# Designing a minibinder against the ThsB TIR-like protein

The site considered here posed a problem of mixed chemistry: aromatic and aliphatic side chains lay among lysines, an arginine and several acidic and amide groups. A binder had to cover the greasy surface while leaving the polar groups with water or a suitable partner. The target was the Thoeris protein ThsB, a TIR-like domain-containing protein from Acholeplasmataceae, and the binder was a 77-residue miniprotein. All structures and binding effects described here were inferred by computation, not observed in experiments.

Target sequence: MTKKIFVVYDEEDQVHVDKMKNYDSGTGKKYEFIDCQDLKDKLGKVDDEELKKEFYQRMDEAEISVIIMSQAIRSMRKFISWQVTYLANEKKPIVCANTNGIRSVDSTFLPAKLKRGSLSLHIPLNKEAFNMAIDNWPRFHDKFVADGKNGMFKFPEKLYQQMKGEKKD

Starting binder sequence: SLSPFGKYVSNLLKEVKSGKITKKEAVKYAMSFMIIPGNPEANKELSKMIDKILASGKKLTQAQAEKIFDIVLRGYN

Predicted complex (target, then binder):
């Protein structure tokens, strides 16, 4: 069974995305990663609404979306803004993965559309946190949407303590 | 083999058995898997299930982990 994951990122974060694409799920499930990076060359060359439709088609294929959070994401405001706005408006599951390793919301890089009226789970970008989020966030997201709830969520420190302890005996 | 959530709960149960945390703390940690408080009825249901698992002396099964996950999810009502 393959899980389709859409990735929103700035090209300067490619090294982080490449490492993430090598994460082993630990469950035998495979990850298929989808992005719109090849569409950057069309910015300013085609109608914005036509380009957005190409973004939307790809985002609709994924079961969950991961936004790579770093200083770099701010340099692509229009390109990133279209994707984030669509994910939020369509109430798609969103995970924000912090390249700086913060286990909570990093307000410094948070897109404005995610601050209010949307749902997101915030994690450090590492294999264990990523796998936990991919496996569990869609069901919580769907519950929260059904209940009319919004917010920026995080895993508790207890979970991260166990992740470290499980590796060290 | 256990899911990522099942492993988390299994480790909580091991910590209860070793005395590192109380049963009440384990319920709290499981119910707050995301940072939002659980509800009293879901907490009570989970506590009863944990009692049964600990009394059995057996390892947590994936079927039990799925039931616990459903309880946790209901706790966000």
């Amino acid at each position: 069974m393959t899980k389709k994951i859409f990735v929103v990122y700035d090209e300067e974060d490619q090294v982080h995305v490449d490492k993430m694409k090598n994460y082993d799920s630990g469950t035998g499930k495979k990850y298929e990663f989808i992005d719109c990076q090849d569409l950057k060359d069309k910015l300013g060359k085609v109608d914005d609404e036509e380009l957005k439709k190409e973004f939307y088609q790809r985002m609709d294929e994924a079961e969950i979306s991961v936004i790579i959070m770093s200083q770099a994401i701010r340099s692509m405001r229009k390109f990133i803004s279209w994707q984030v706005t669509y994910l939020a408006n369509e109430k798609k599951p969103i995970v924000c993965a912090n390249t700086n390793g913060i286990r909570s919301v990093d307000s410094t890089f948070l897109p404005a559309k995610l601050k209010r009226g949307s749902l997101s789970l915030h994690i450090p970008l590492n294999k264990e946190a990523f796998n936990m989020a991919i496996d569990n966030w869609p069901r919580f997201h769907d519950k929260f949407v059904a209940d009319g709830k919004n917010g920026m969520f995080k895993f508790p420190e207890k979970l991260y303590q166990q992740m470290k302890g499980e590796k060290k005996d | 083999s256990l899911s990522p959530f099942g492993k988390y709960v299994s480790n909580l149960l091991k910590e209860v058995k070793s005395g590192k945390i109380t049963k009440k703390e384990a319920v709290k940690y499981a119910m707050s898997f995301m940072i939002i408080p659980g509800n009293p009825e879901a907490n009570k249901e989970l506590s009863k299930m944990i009692d049964k698992i600990l009394a059995s002396g057996k390892k947590l099964t994936q079927a039990q982990a799925e039931k616990i996950f459903d309880i946790v999810l209901r706790g966000y009502n």

In each round, a script made a mutation in the best design so far, called the parent.

## 1. N77→D

The binder's C-terminal residue, N77, formed a hydrogen bond with target K143. With N77→D, the binder ended up with about the same predicted binding as before, and the parent stayed.

D77 made a salt bridge with K143, while binder F33 lost contact with target L159. A charge pair at a chain end may gain little over a hydrogen bond, because water competes for both partners.

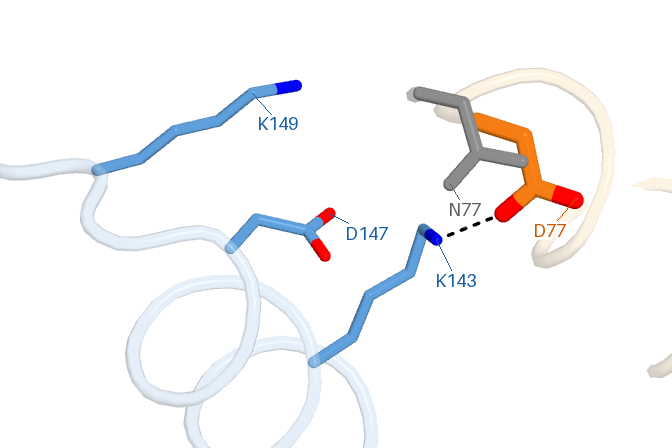
N77→D beside target K143, D147 and K149, with the old side chain in gray, the new one in orange and target residues in blue. Throughout, dashed lines are the polar contacts of just the one model drawn; a bond that most other predictions lack is treated as absent in the text.

## 2. Y8→E

Y8, in binder helix 1, lay against target K158, L159 and Q162. Y8→E exchanged its ring for an acidic side chain. This was predicted to hurt binding and was discarded.

The variant could not be placed reliably on the target, so its contacts were unknown. Glutamate probably lacked the broad surface with which tyrosine covered the leucine and the neighbouring side-chain carbons.

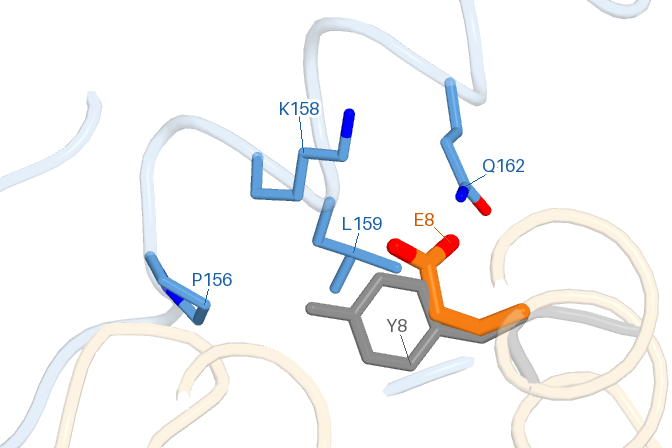
Y8→E overlaid on the parent's pose, with target P156, K158, L159 and Q162.

## 3. M34→I

Binder loop residue M34 reached into a hydrophobic cluster formed by target L121, W137, F140 and F155. The prediction for M34→I: essentially no change in binding. Methionine was retained.

I34 still touched W137, F140 and F155, and traded L121 for target F153. The cluster apparently accepted a differently shaped nonpolar side chain of similar size.

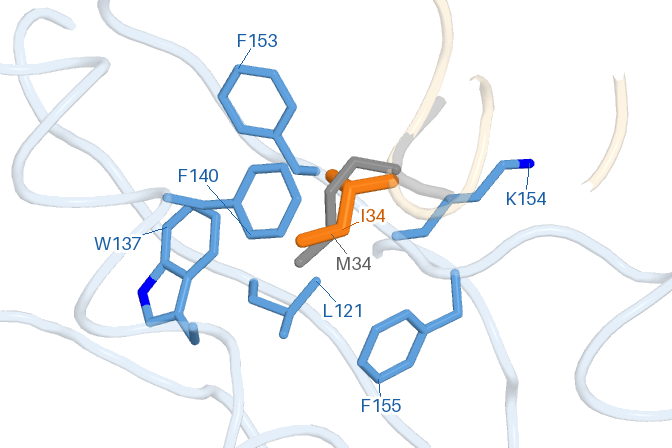
M34→I with target L121, W137, F140, F153, K154 and F155.

## 4. E66→D

E66, in binder helix 4, formed a salt bridge with target R139, and E66→D shortened it by one carbon. The model indicated unaltered binding, so the parent stood.

D66 made no lasting contact with the target. The bridge seemed dispensable, perhaps because binder D70 also paired with R139.

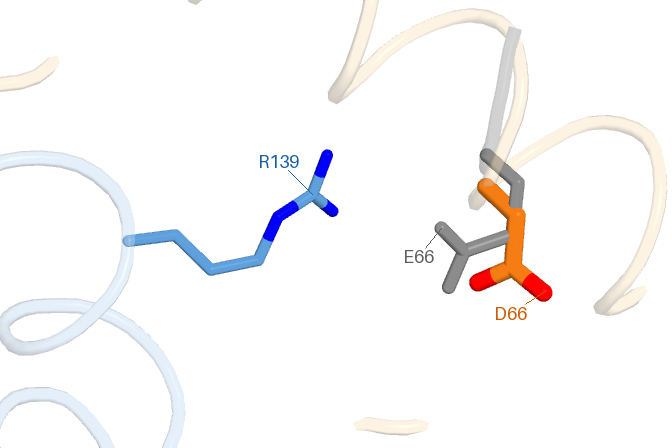
E66→D with target R139.

## 5. L12→A

L12, in binder helix 1, rested against target K158, and L12→A cut its side chain back to a methyl group. Predicted binding strength was lower than for the parent, and leucine was kept.

No dependable bound arrangement emerged, leaving the cause uncertain. Alanine may have been too small to fill the space between this helix and its surroundings.

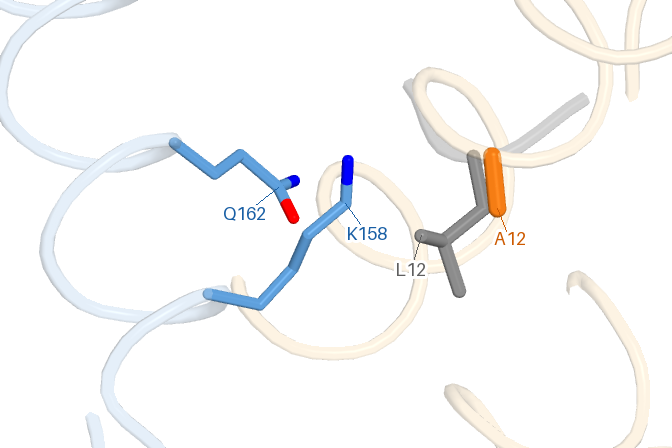
L12→A with target K158 and Q162.

## 6. Y76→F

Y76, at the end of binder helix 4, contacted target F140 and F144. Removing its hydroxyl through Y76→F left computed affinity about as it was, and the mutation was not adopted.

F76 stayed against F144 and touched target K143 in place of F140. This suggested that the hydroxyl added little on this largely aromatic surface.

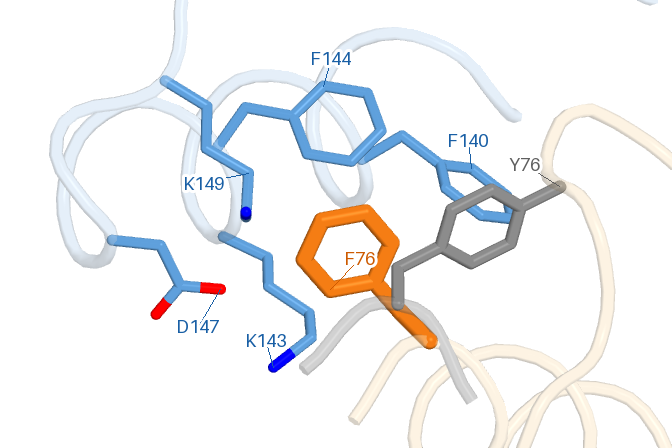
Y76→F with target F140, K143, F144, D147 and K149.

## 7. F69→V

F69, in binder helix 4, covered target N136, R139 and F140. After F69→V, the binder was expected to bind about as well as before, and the parent was unchanged.

The smaller V69 reached only R139, but binder V72 now touched F140. That neighbouring contact may have compensated for the missing ring.

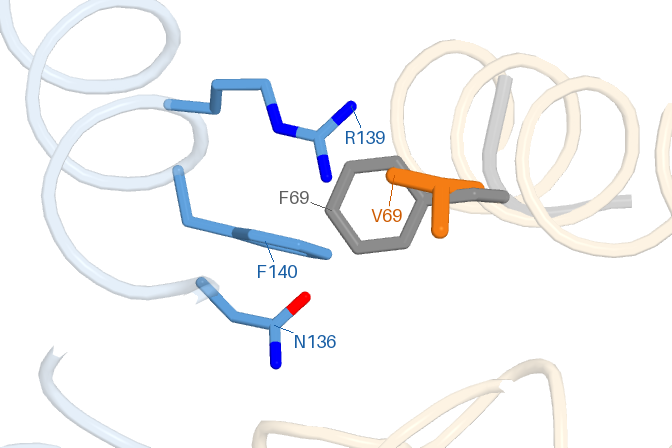
F69→V with target N136, R139 and F140.

## 8. L12→Q

L12→Q replaced the helix 1 leucine that leaned on target K158 with a polar residue of comparable size. It made no appreciable difference to modelled binding and was not carried forward.

Q12 only grazed target Q162, and binder E15 lost its hydrogen bond to that residue. Taken with the alanine result, this suggested that side-chain bulk at position 12 mattered more than hydrophobicity or direct contact with K158.

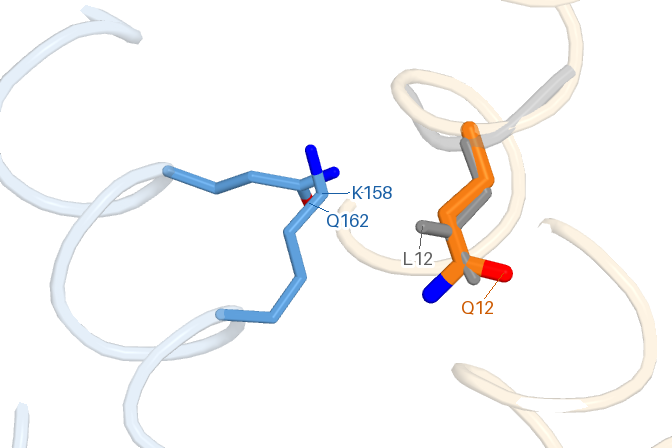
L12→Q with target K158 and Q162.

## 9. I36→V

Binder loop residue I36 had no persistent contact with the target, and I36→V trimmed it by one carbon. The predicted result: a better binder, which became the new parent.

V36 also made no regular contact, so the interface offered no direct explanation. A smaller side chain might have let the loop settle more easily into its bound shape.

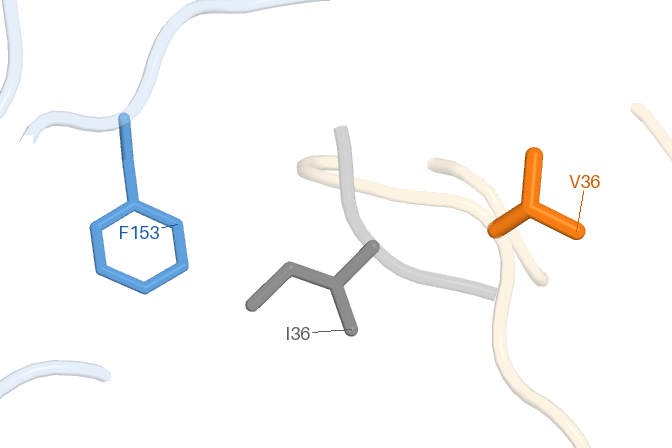
I36→V with target F153.

## 10. P40→K

P40 sat in binder helix 3, with no stable partner on the target. For P40→K, the model gave greatly improved binding, and the mutation joined I36→V in the parent.

K40 likewise stayed off the target, so contacts did not account for the gain. Proline restricts the backbone and lacks an amide hydrogen, and replacing it may have benefited the helix or the preceding loop. An effect of the added charge could not be excluded.

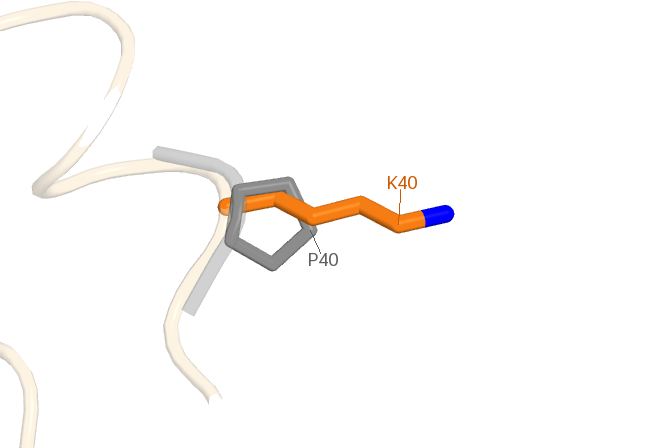
P40→K, with no target residue near enough to be drawn.

## 11. I35→D

Binder loop residue I35 had touched target K154 and P156 in the starting design, but no longer did so consistently in the parent. I35→D replaced it with a short acidic residue. Computed binding strength was far higher than for the parent, and this variant took its place.

D35 lay against K154 and P156 and formed a salt bridge with K154. Elsewhere, binder Y8 gained a backbone hydrogen bond to target Q162, and binder V72 met target F140. The hydrogen bonds from binder E15 to target Q162 and from binder N77 to target K143 disappeared. The benefit could have come from charge pairing, or from relieving the loop of a bulky, branched side chain.

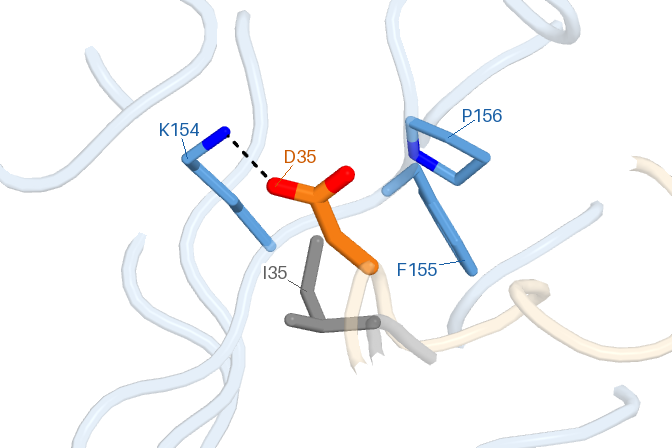
I35→D with target K154, F155 and P156.

## 12. F33→Y

Binder loop residue F33 nestled against target M132, N136, F140 and F155. F33→Y, which added only a hydroxyl, sharply weakened predicted affinity and was rejected.

Y33 formed a hydrogen bond with N136 and kept contact with N136, F140 and F155, but exchanged M132 for target L159. Binder P4 also lost contact with target T27. Removing water from the hydroxyl and fitting it into a mostly nonpolar pocket probably cost more than the hydrogen bond returned.

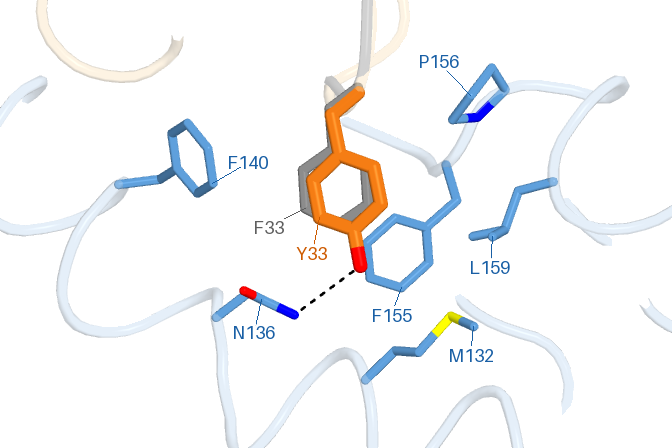
F33→Y with target M132, N136, F140, F155, P156 and L159.

## 13. D35→G

Binder D35 touched target K154 and P156 and paired with the lysine's charge. With D35→G removing that side chain, predicted binding ended up about where it had been. Aspartate remained in the parent.

G35 made a hydrogen bond between its own backbone and that of K154. The salt bridge thus appeared unnecessary: either the backbone bond substituted for it, or much of the gain in round 11 came from losing isoleucine.

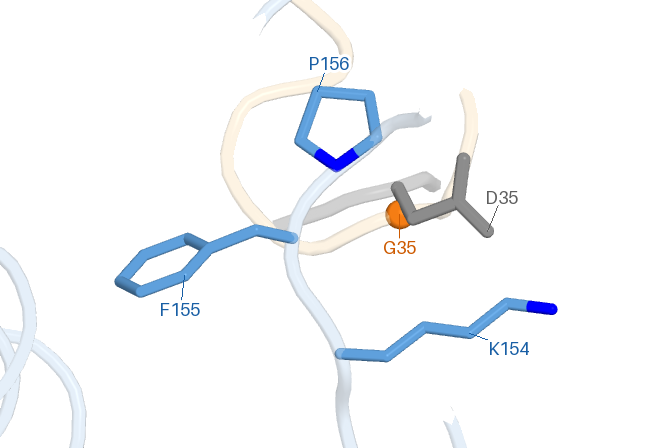
D35→G with target K154, F155 and P156.

## 14. M34→T

In this parent, binder M34 contacted target L121, W137, F140, F153 and F155. M34→T put a shorter, more polar residue at that loop position. It was predicted to harm binding and was dropped.

T34 reached only F140. Binder E15 regained its hydrogen bond to target Q162 and binder L73 touched target R139, while binder Y8 lost its backbone bond to Q162. Isoleucine, also β-branched, had been tolerated in an earlier parent, so the likely cause was poor hydrophobic filling rather than branching.

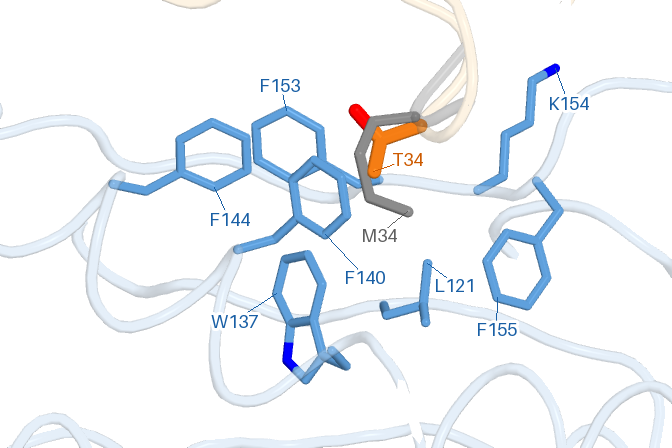
M34→T with target L121, W137, F140, F144, F153, K154 and F155.

## 15. P4→Y

P4, near the start of binder helix 1, sat against target T27, M132 and D135. The computed verdict on P4→Y: no real change in binding. Proline stayed.

Y4 kept those contacts and added target N131. It also formed hydrogen bonds to N131 and to the backbone of target S25, plus a backbone hydrogen bond to D135. These polar interactions may simply have replaced ones made with water.

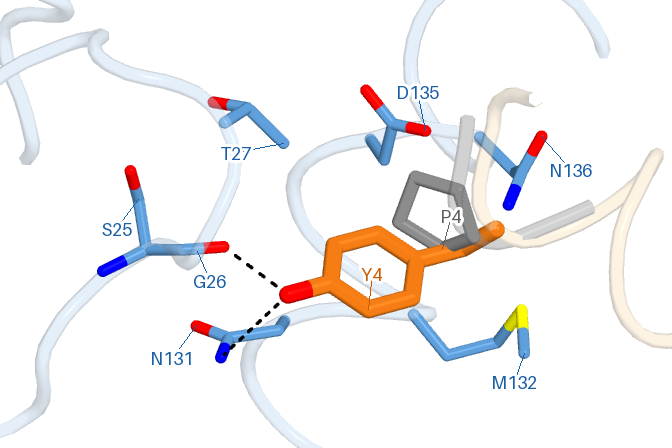
P4→Y with target S25, G26, T27, N131, M132, D135 and N136.

## The resulting design

The best design came from round 11 and carried I35→D, I36→V and P40→K. It was predicted to bind far better than the starting binder, and its interface was modelled with confidence.

Final binder sequence: SLSPFGKYVSNLLKEVKSGKITKKEAVKYAMSFMDVPGNKEANKELSKMIDKILASGKKLTQAQAEKIFDIVLRGYN

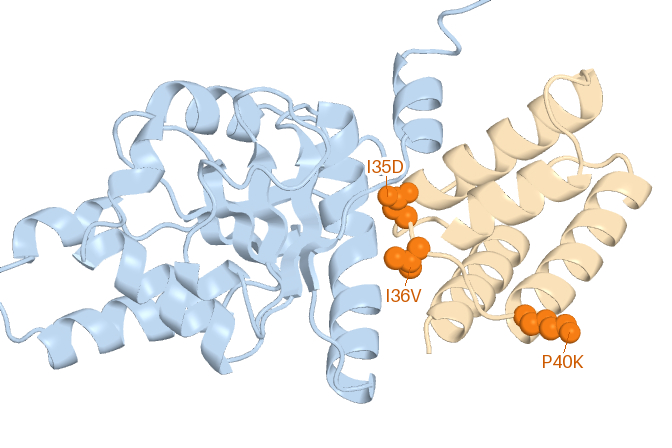
The final complex, with the target in pale blue, the binder in pale orange and the side chains from I35→D, I36→V and P40→K as orange spheres.

## What the target wanted from a binder

The predictions favored a nonpolar core, with phenylalanine at binder position 33 and methionine or isoleucine at 34, both against target F140 and F155. In helix 1, they favored tyrosine at 8 over target K158, L159 and Q162, and a residue as large as leucine or glutamine at 12.

The predicted gains lay just after the core residues in the binder sequence: aspartate at 35 beside target K154, where glycine served about equally, valine at 36 and lysine at 40. The last two appeared to act indirectly. Binder helix 4 and the C-terminus covered target R139, F140, K143 and F144 and were more forgiving, with positions 66, 69, 76 and 77 each tolerating the one substitution tried, as did position 4 in helix 1.

The predictions argued against glutamate at binder position 8, alanine at 12, a small polar residue at 34 and, most strongly, a hydroxyl on the ring at 33.